Biochemist: The target is a bacterial ThiS family protein.

Target sequence: MNVHVQLYSPLKEFCGESRLELALPEGAAATLMLDTLAARYPVIRPFLRNAQVIIQNEMVHPLHLLHEGDEVQLRVPMFGG

Starting nanobody: QVQLVESGGGSVQAGGSLRLSCAASGSLLNFNALGWFRQAPGKEREGVAALIVSGGRVYYADSVKGRFTVSLDNAKNTVYLQMNSLKPEDTALYYCAAFRTVKDSGGRPIPAGYWGQGTQVTVSA

The two are predicted to dock like this:
């Protein structure tokens, strides 16, 4: 299945992309999505420790099951200054 | 390839200040982002601050906002971390890093991170 991930600063600058498509196994949880991202982009792994996964404006539990075509916002708990 | 060398670590008492320096062997303006990270004993490395080179915006971890400040001296190819009001929980090995997009052997753009070896900060109660 494929999900769509929206990245925000500072993640989008580290990845060089603001939005990406991620292929995941059927029934994948949000934690597997994060692990897949860290494997694809090793440089962001230190930022994903406390990442917030948001679907339809609600933060989801790490074990939340993803579905084909989900629109995922990925934020890290770092604040602009 | 750019090389990064941190300095300015040391031991201070709680409430004290330190300024860390990260000297680069080349221009830091070629990077997308510059960052400060730390790793306490027994913990995973965590992001402390990130400077977005385009536009100069800085992002701080909630635990350090208001106490830590990042600045960039382009003429010296050096990024600084000013740490004020230090707490024992700030004790860690501090790393600077620079991030940009490079191409792999097939010409595909991928992100790359360049890391220093770290400088120790110890804050006693």
């Amino acid at each position: 299945m494929n999900v769509h991930v929206q990245l925000y600063s500072p993640l989008k600058e580290f990845c060089g992309e603001s939005r990406l498509e991620l292929a995941l196994p059927e029934g994948a949880a949000a934690t597997l999505m994060l692990d897949t991202l860290a494997a694809r982009y090793p440089v962001i792994r230190p930022f994903l420790r406390n990442a917030q996964v948001i679907i339809q404006n609600e933060m989801v539990h790490p074990l939340h099951l993803l579905h084909e075509g989900d629109e995922v916002q990925l934020r890290v708990p770092m604040f602009g200054g | 390839q750019v090389q990064l060398v941190e300095s300015g670590g040391g031991s201070v008492q709680a409430g004290g200040s330190l300024r860390l320096s990260c000297a680069a062997s080349g221009s830091l303006l070629n990077f997308n982002a510059l960052g400060w990270f730390r790793q306490a004993p027994g913990k995973e490395r965590e992001g402390v601050a990130a400077l977005i080179v385009s536009g100069g915006r800085v992002y701080y971890a909630d635990s350090v906002k208001g106490r830590f400040t990042v600045s960039l001296d382009n003429a010296k190819n050096t990024v600084y971390l000013q740490m004020n009001s230090l707490k024992p929980e700030d004790t860690a090995l501090y790393y600077c890093a620079a991030f940009r997009t490079v191409k792999d052997s097939g010409g595909r753009p991928i992100p790359a991170g360049y890391w220093g070896q770290g400088t120790q900060v110890t804050v006693s109660a």

Structural biologist: Every structure and binding outcome here is predicted by computation rather than measured.

Biochemist: Numbering sequentially along each chain, does F99V in the nanobody's CDR3 favour or disfavour binding?

Structural biologist: It is predicted to favour binding greatly. The starting design cannot be placed reliably on the target, whereas the mutant docks with V99 against the target's F14 and V43. Valine's compact, branched side chain probably fits this hydrophobic patch where a phenyl ring is too bulky. F99V becomes the baseline.

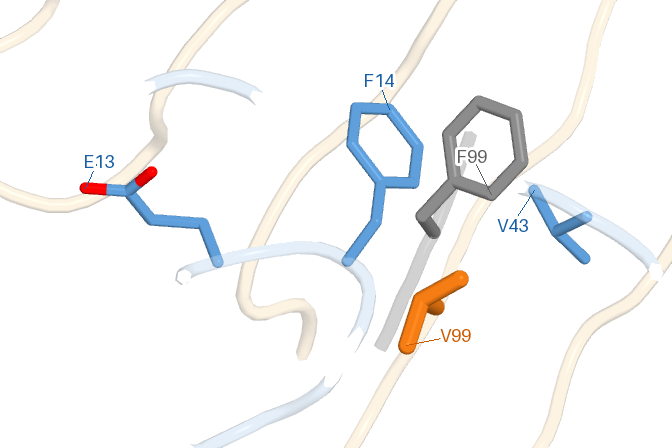
F99V near target E13, F14 and V43, with the old side chain gray, the new one orange and target residues blue. These views use one predicted model apiece and draw its polar contacts as dashes; some don't hold up in repeat predictions, and the text doesn't count them.

Biochemist: What affinity change is expected for V99G?

Structural biologist: A large predicted decrease. Glycine only grazes the target's F14 and loses V43. Elsewhere, binder A33, Y59 and W115 pick up contacts, but binder K65 loses its hydrogen bond to the target's G80 backbone, and binder P111 leaves target C15. Position 99 apparently needs enough side chain to fill the space, so valine stays.

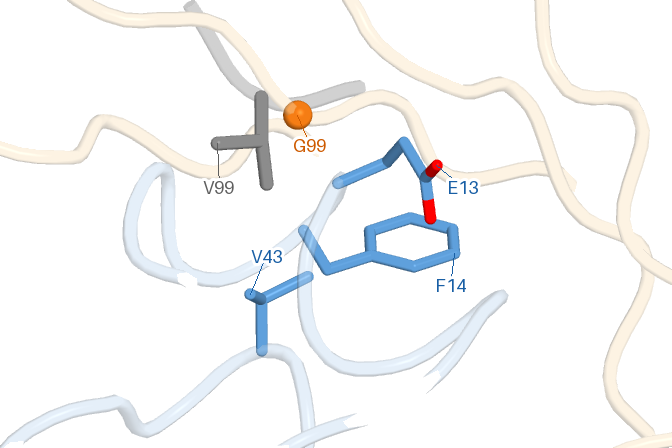
V99G with target E13, F14 and V43.

Biochemist: What does V99N do to the strength of the complex?

Structural biologist: It weakens the modelled complex greatly. Asparagine still lies against the target's F14 and hydrogen-bonds to the backbone of E13 and F14, but gives up V43. Binder Y59 and W115 gain contacts, while binder N32 loses its hydrogen bond to target E13 and binder P111 loses target C15. New polar bonds seem a poor trade for valine's hydrophobic fit.

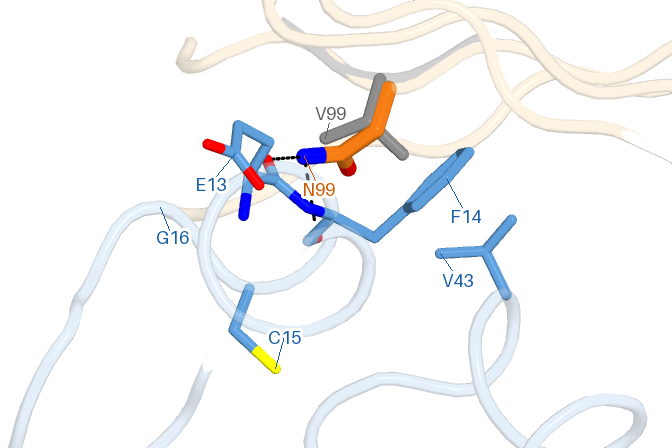
V99N with target E13, F14, C15, G16 and V43.

Biochemist: Might L34Y, in CDR1, be expected to bind more poorly?

Structural biologist: Yes, poorer binding is predicted. Leucine and tyrosine alike only skim the target's F14. Binder G47 gains a backbone hydrogen bond with target P46, but binder N32 loses its bond to target E13. Position 34 usually faces the nanobody's core, so a larger ring may disturb the loop indirectly. The baseline keeps leucine.

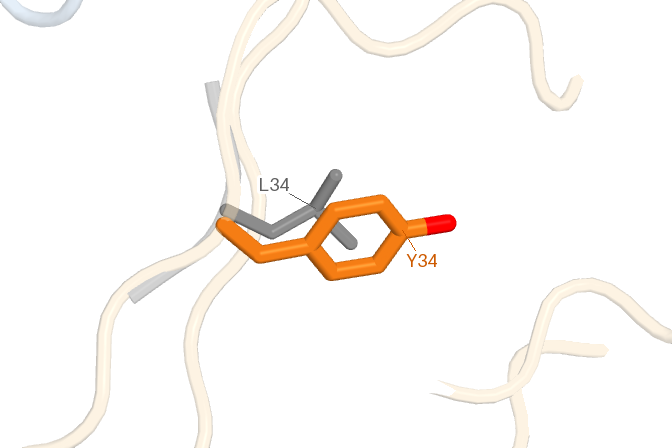
L34Y, with no target residue close enough to be drawn.

Biochemist: How does A97T, at the base of CDR3, compare with the baseline?

Structural biologist: It falls far short in predicted affinity. Alanine makes only glancing contact with the target's V43, and with threonine there is no dependable docking at all. There may be little room for a branched side chain, though that faint contact does not explain so large a loss.

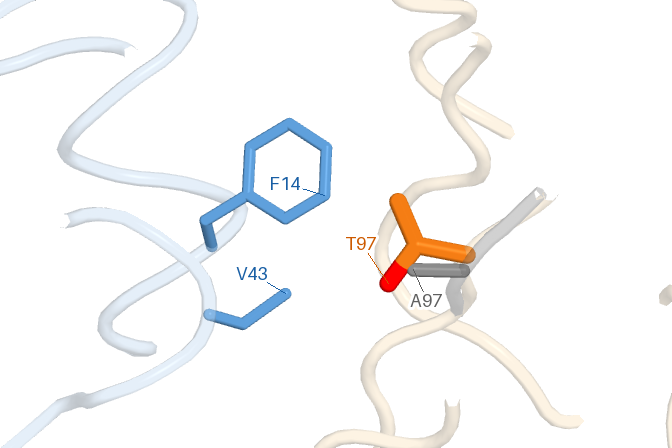
A97T with target F14 and V43.

Biochemist: Does G113A, also in CDR3, favour or disfavour binding?

Structural biologist: The prediction is that it favours binding. Glycine hardly reaches the target's V43, whereas alanine's methyl group rests against it. The binder's framework G47 also gains a backbone hydrogen bond with target P46. The methyl plausibly fills a small hydrophobic gap and may steady the loop. The baseline is now F99V/G113A.

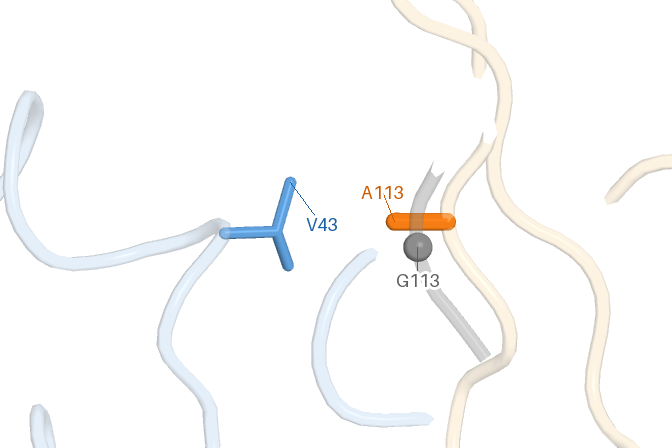
G113A with target V43.

Biochemist: What change in affinity should P111Y, in the same loop, bring?

Structural biologist: A decrease is predicted. Tyrosine lies against the target's C15 and Y41 just as proline does, and binder Y59 adds a contact with target G80, so the contacts do not account for the drop. Proline's rigidity may help shape CDR3, and it is retained.

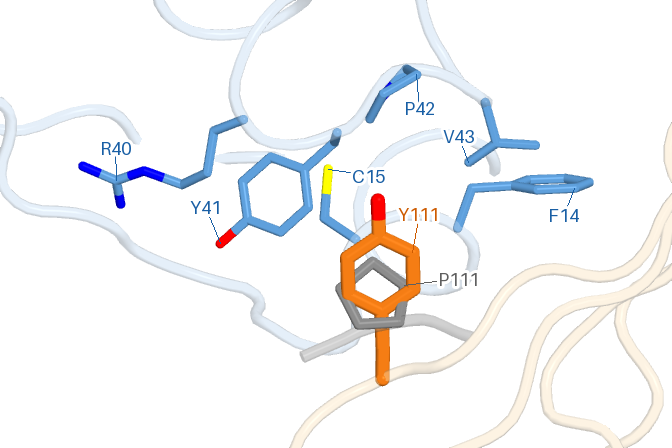
P111Y with target F14, C15, R40, Y41, P42 and V43.

Biochemist: How does N32Y, in CDR1, affect the strength of the complex?

Structural biologist: It is predicted to weaken it severely. Asparagine sits against the target's E13 and hydrogen-bonds to its backbone. Tyrosine loses the bond and only brushes that residue, suggesting that a long aromatic side chain cannot reproduce the short amide's geometry.

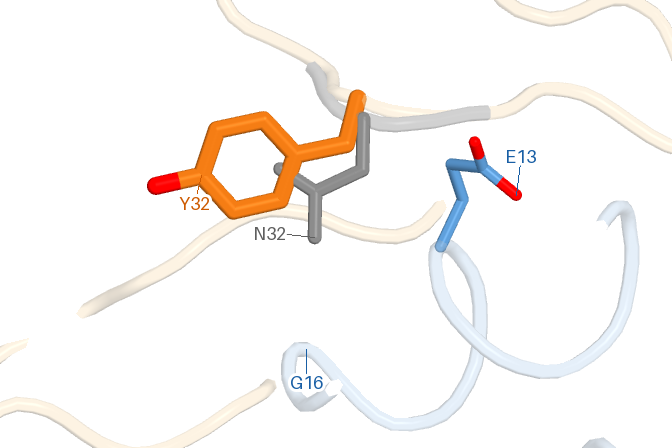
N32Y with target E13 and G16.

Biochemist: Might N32D bind more poorly than the baseline?

Structural biologist: Yes, much poorer binding is expected. Aspartate is about the size of asparagine, yet it too loses the hydrogen bond and most of its contact with the target's E13. Its carboxylate cannot donate to a backbone carbonyl and may be repelled by the glutamate. Both substitutions point to the amide's importance, so N32 stays.

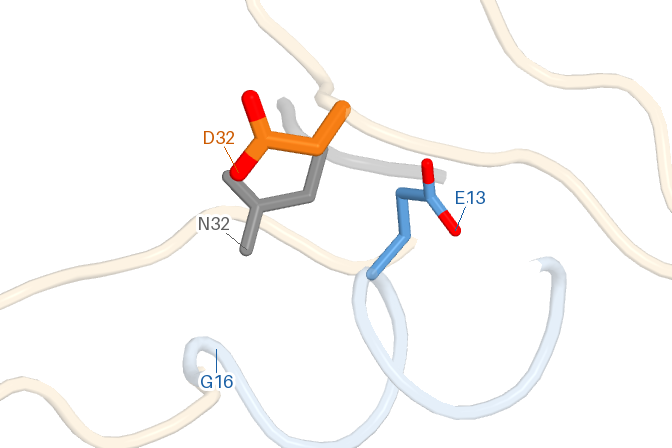
N32D with target E13 and G16.

Biochemist: Where does V99F stand against the baseline, now that A113 is present?

Structural biologist: Far below it in predicted affinity. Restoring the original phenylalanine replaces valine's fit against the target's F14 and V43 with a complex that cannot be modelled reliably. A113 does not appear to compensate for the bulk at 99.

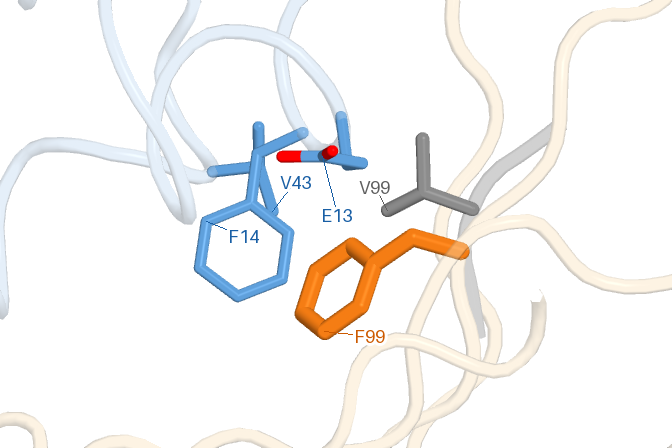
V99F with target E13, F14 and V43.

Biochemist: Is V99Y favourable or unfavourable for binding?

Structural biologist: Strongly unfavourable, by prediction. Again the binder has no trustworthy placement, where valine nestles against the target's F14 and V43. Taken together, the mutants at 99 suggest that aromatic rings are too large, glycine too small and asparagine too polar.

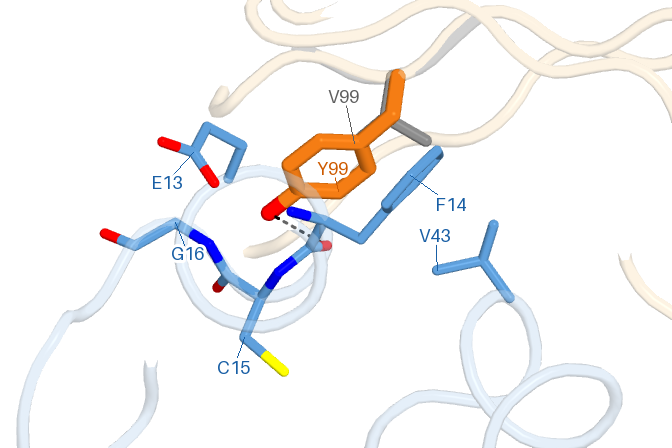
V99Y with target E13, F14, C15, G16 and V43.

Biochemist: What is the expected affinity change for R108L, in CDR3?

Structural biologist: None to speak of is predicted. Neither arginine nor leucine keeps a consistent contact with the target, which probably explains why trading a positive charge for a hydrophobic group matters so little. The baseline keeps arginine.

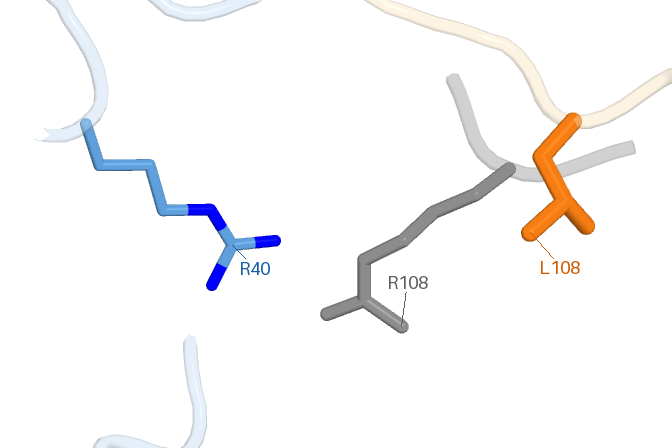
R108L with target R40.

Biochemist: What does A50Q, in CDR2, do to the complex?

Structural biologist: It weakens the predicted binding drastically. Alanine tucks against the target's P10 and F14, while the glutamine mutant yields no convincing arrangement of the two proteins. A long polar side chain probably cannot be accommodated where these nonpolar rings come so close.

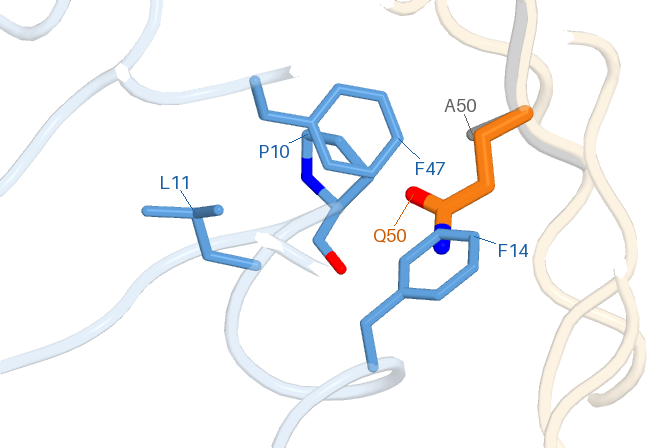
A50Q laid onto the baseline's pose, with target P10, L11, F14 and F47.

Biochemist: Would you expect T101Y, in CDR3, to bind more poorly?

Structural biologist: No, predicted binding is similar. Threonine just reaches the target's G16, while tyrosine settles against it and hydrogen-bonds to the backbone of target E13. However, binder N32 loses both its bond and its packing with E13. Tyrosine seems to take over that role rather than add to it, and the substitution is not carried forward.

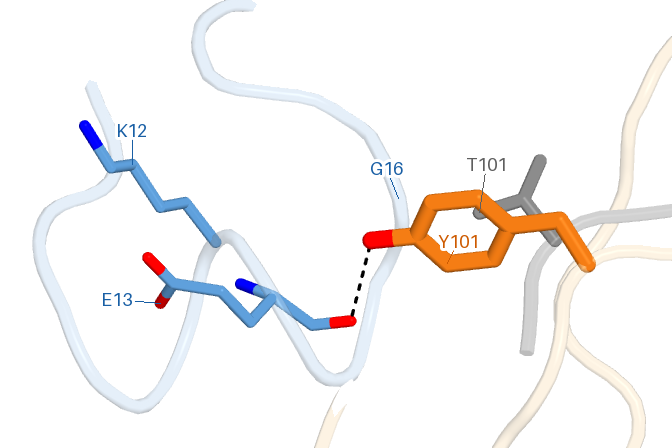
T101Y with target K12, E13 and G16.

Biochemist: How does P109N, in CDR3, compare with the baseline?

Structural biologist: The two match closely in predicted affinity. Proline has no lasting contact with the target, and asparagine makes only a marginal one with target E17. Like 108, this position appears peripheral, and the baseline is unchanged.

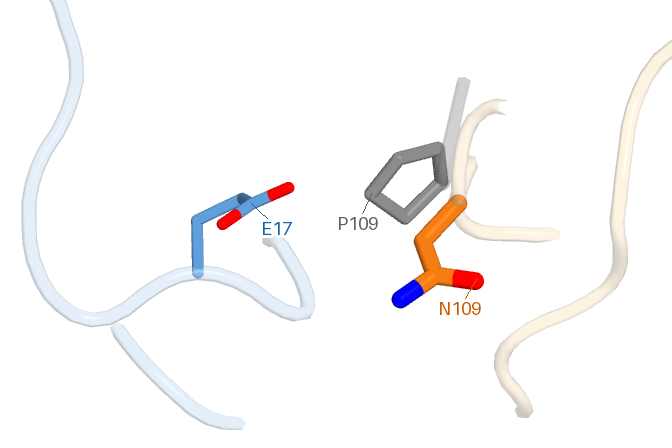
P109N with target E17.

Biochemist: Does Y59H, in CDR2, favour or disfavour binding?

Structural biologist: It is predicted to disfavour binding heavily. Tyrosine spans the target's S9, P10, M78 and F79. Histidine keeps S9, P10 and M78 but loses F79, so its smaller, more polar ring probably covers this largely nonpolar surface less well. Tyrosine stays.

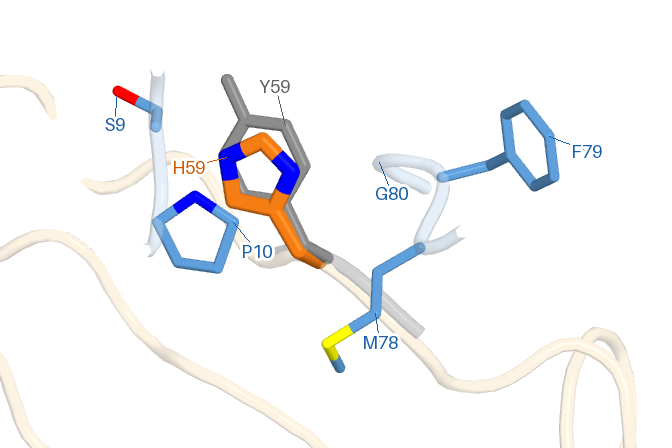
Y59H with target S9, P10, M78, F79 and G80.

Biochemist: Which design comes out best overall?

Structural biologist: F99V/G113A, which has a confidently modelled interface and is predicted to bind far better than the starting nanobody.

Its sequence: QVQLVESGGGSVQAGGSLRLSCAASGSLLNFNALGWFRQAPGKEREGVAALIVSGGRVYYADSVKGRFTVSLDNAKNTVYLQMNSLKPEDTALYYCAAVRTVKDSGGRPIPAAYWGQGTQVTVSA

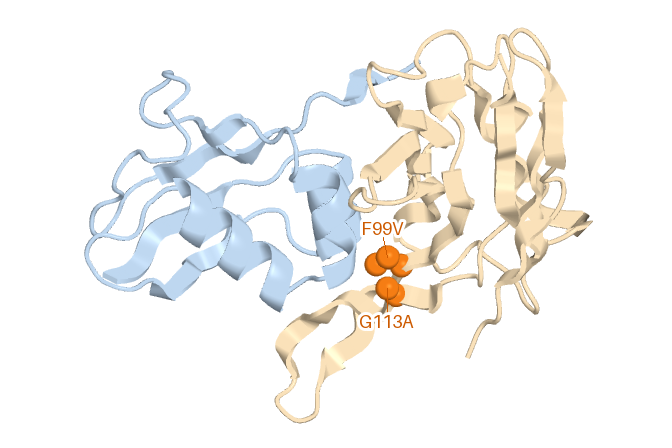
The whole final complex, with the target pale blue, the binder pale orange and the side chains that differ from the start as orange spheres.

Biochemist: What does this target want from a binder?

Structural biologist: The predictions favour small nonpolar side chains around the target's P10, F14 and V43. On the binder, that means valine at 99 against F14 and V43, alanine at 113 against V43, and alanine at 50 against P10 and F14. They also favour binder N32, whose neutral amide bonds to the target's E13 backbone, binder Y59, whose ring reaches from target S9 to F79, and binder P111 beside target C15 and Y41.

The framework contributes too, although no substitution probes it. Binder F37, R45 and G47 meet target P46, and binder W115 meets target V43. The backbones of binder Y60 and CDR2's V58 pair with target F79 and G81, respectively.

The predictions argue against aromatic rings, glycine or asparagine at binder position 99, larger side chains at 34, 50, 97 or 111, tyrosine or aspartate at 32, and histidine at 59. Positions 101, 108 and 109 tolerate the substitutions tried, without gain. Overall, the models favour a close hydrophobic fit that preserves a hydrogen bond to the target's E13 backbone.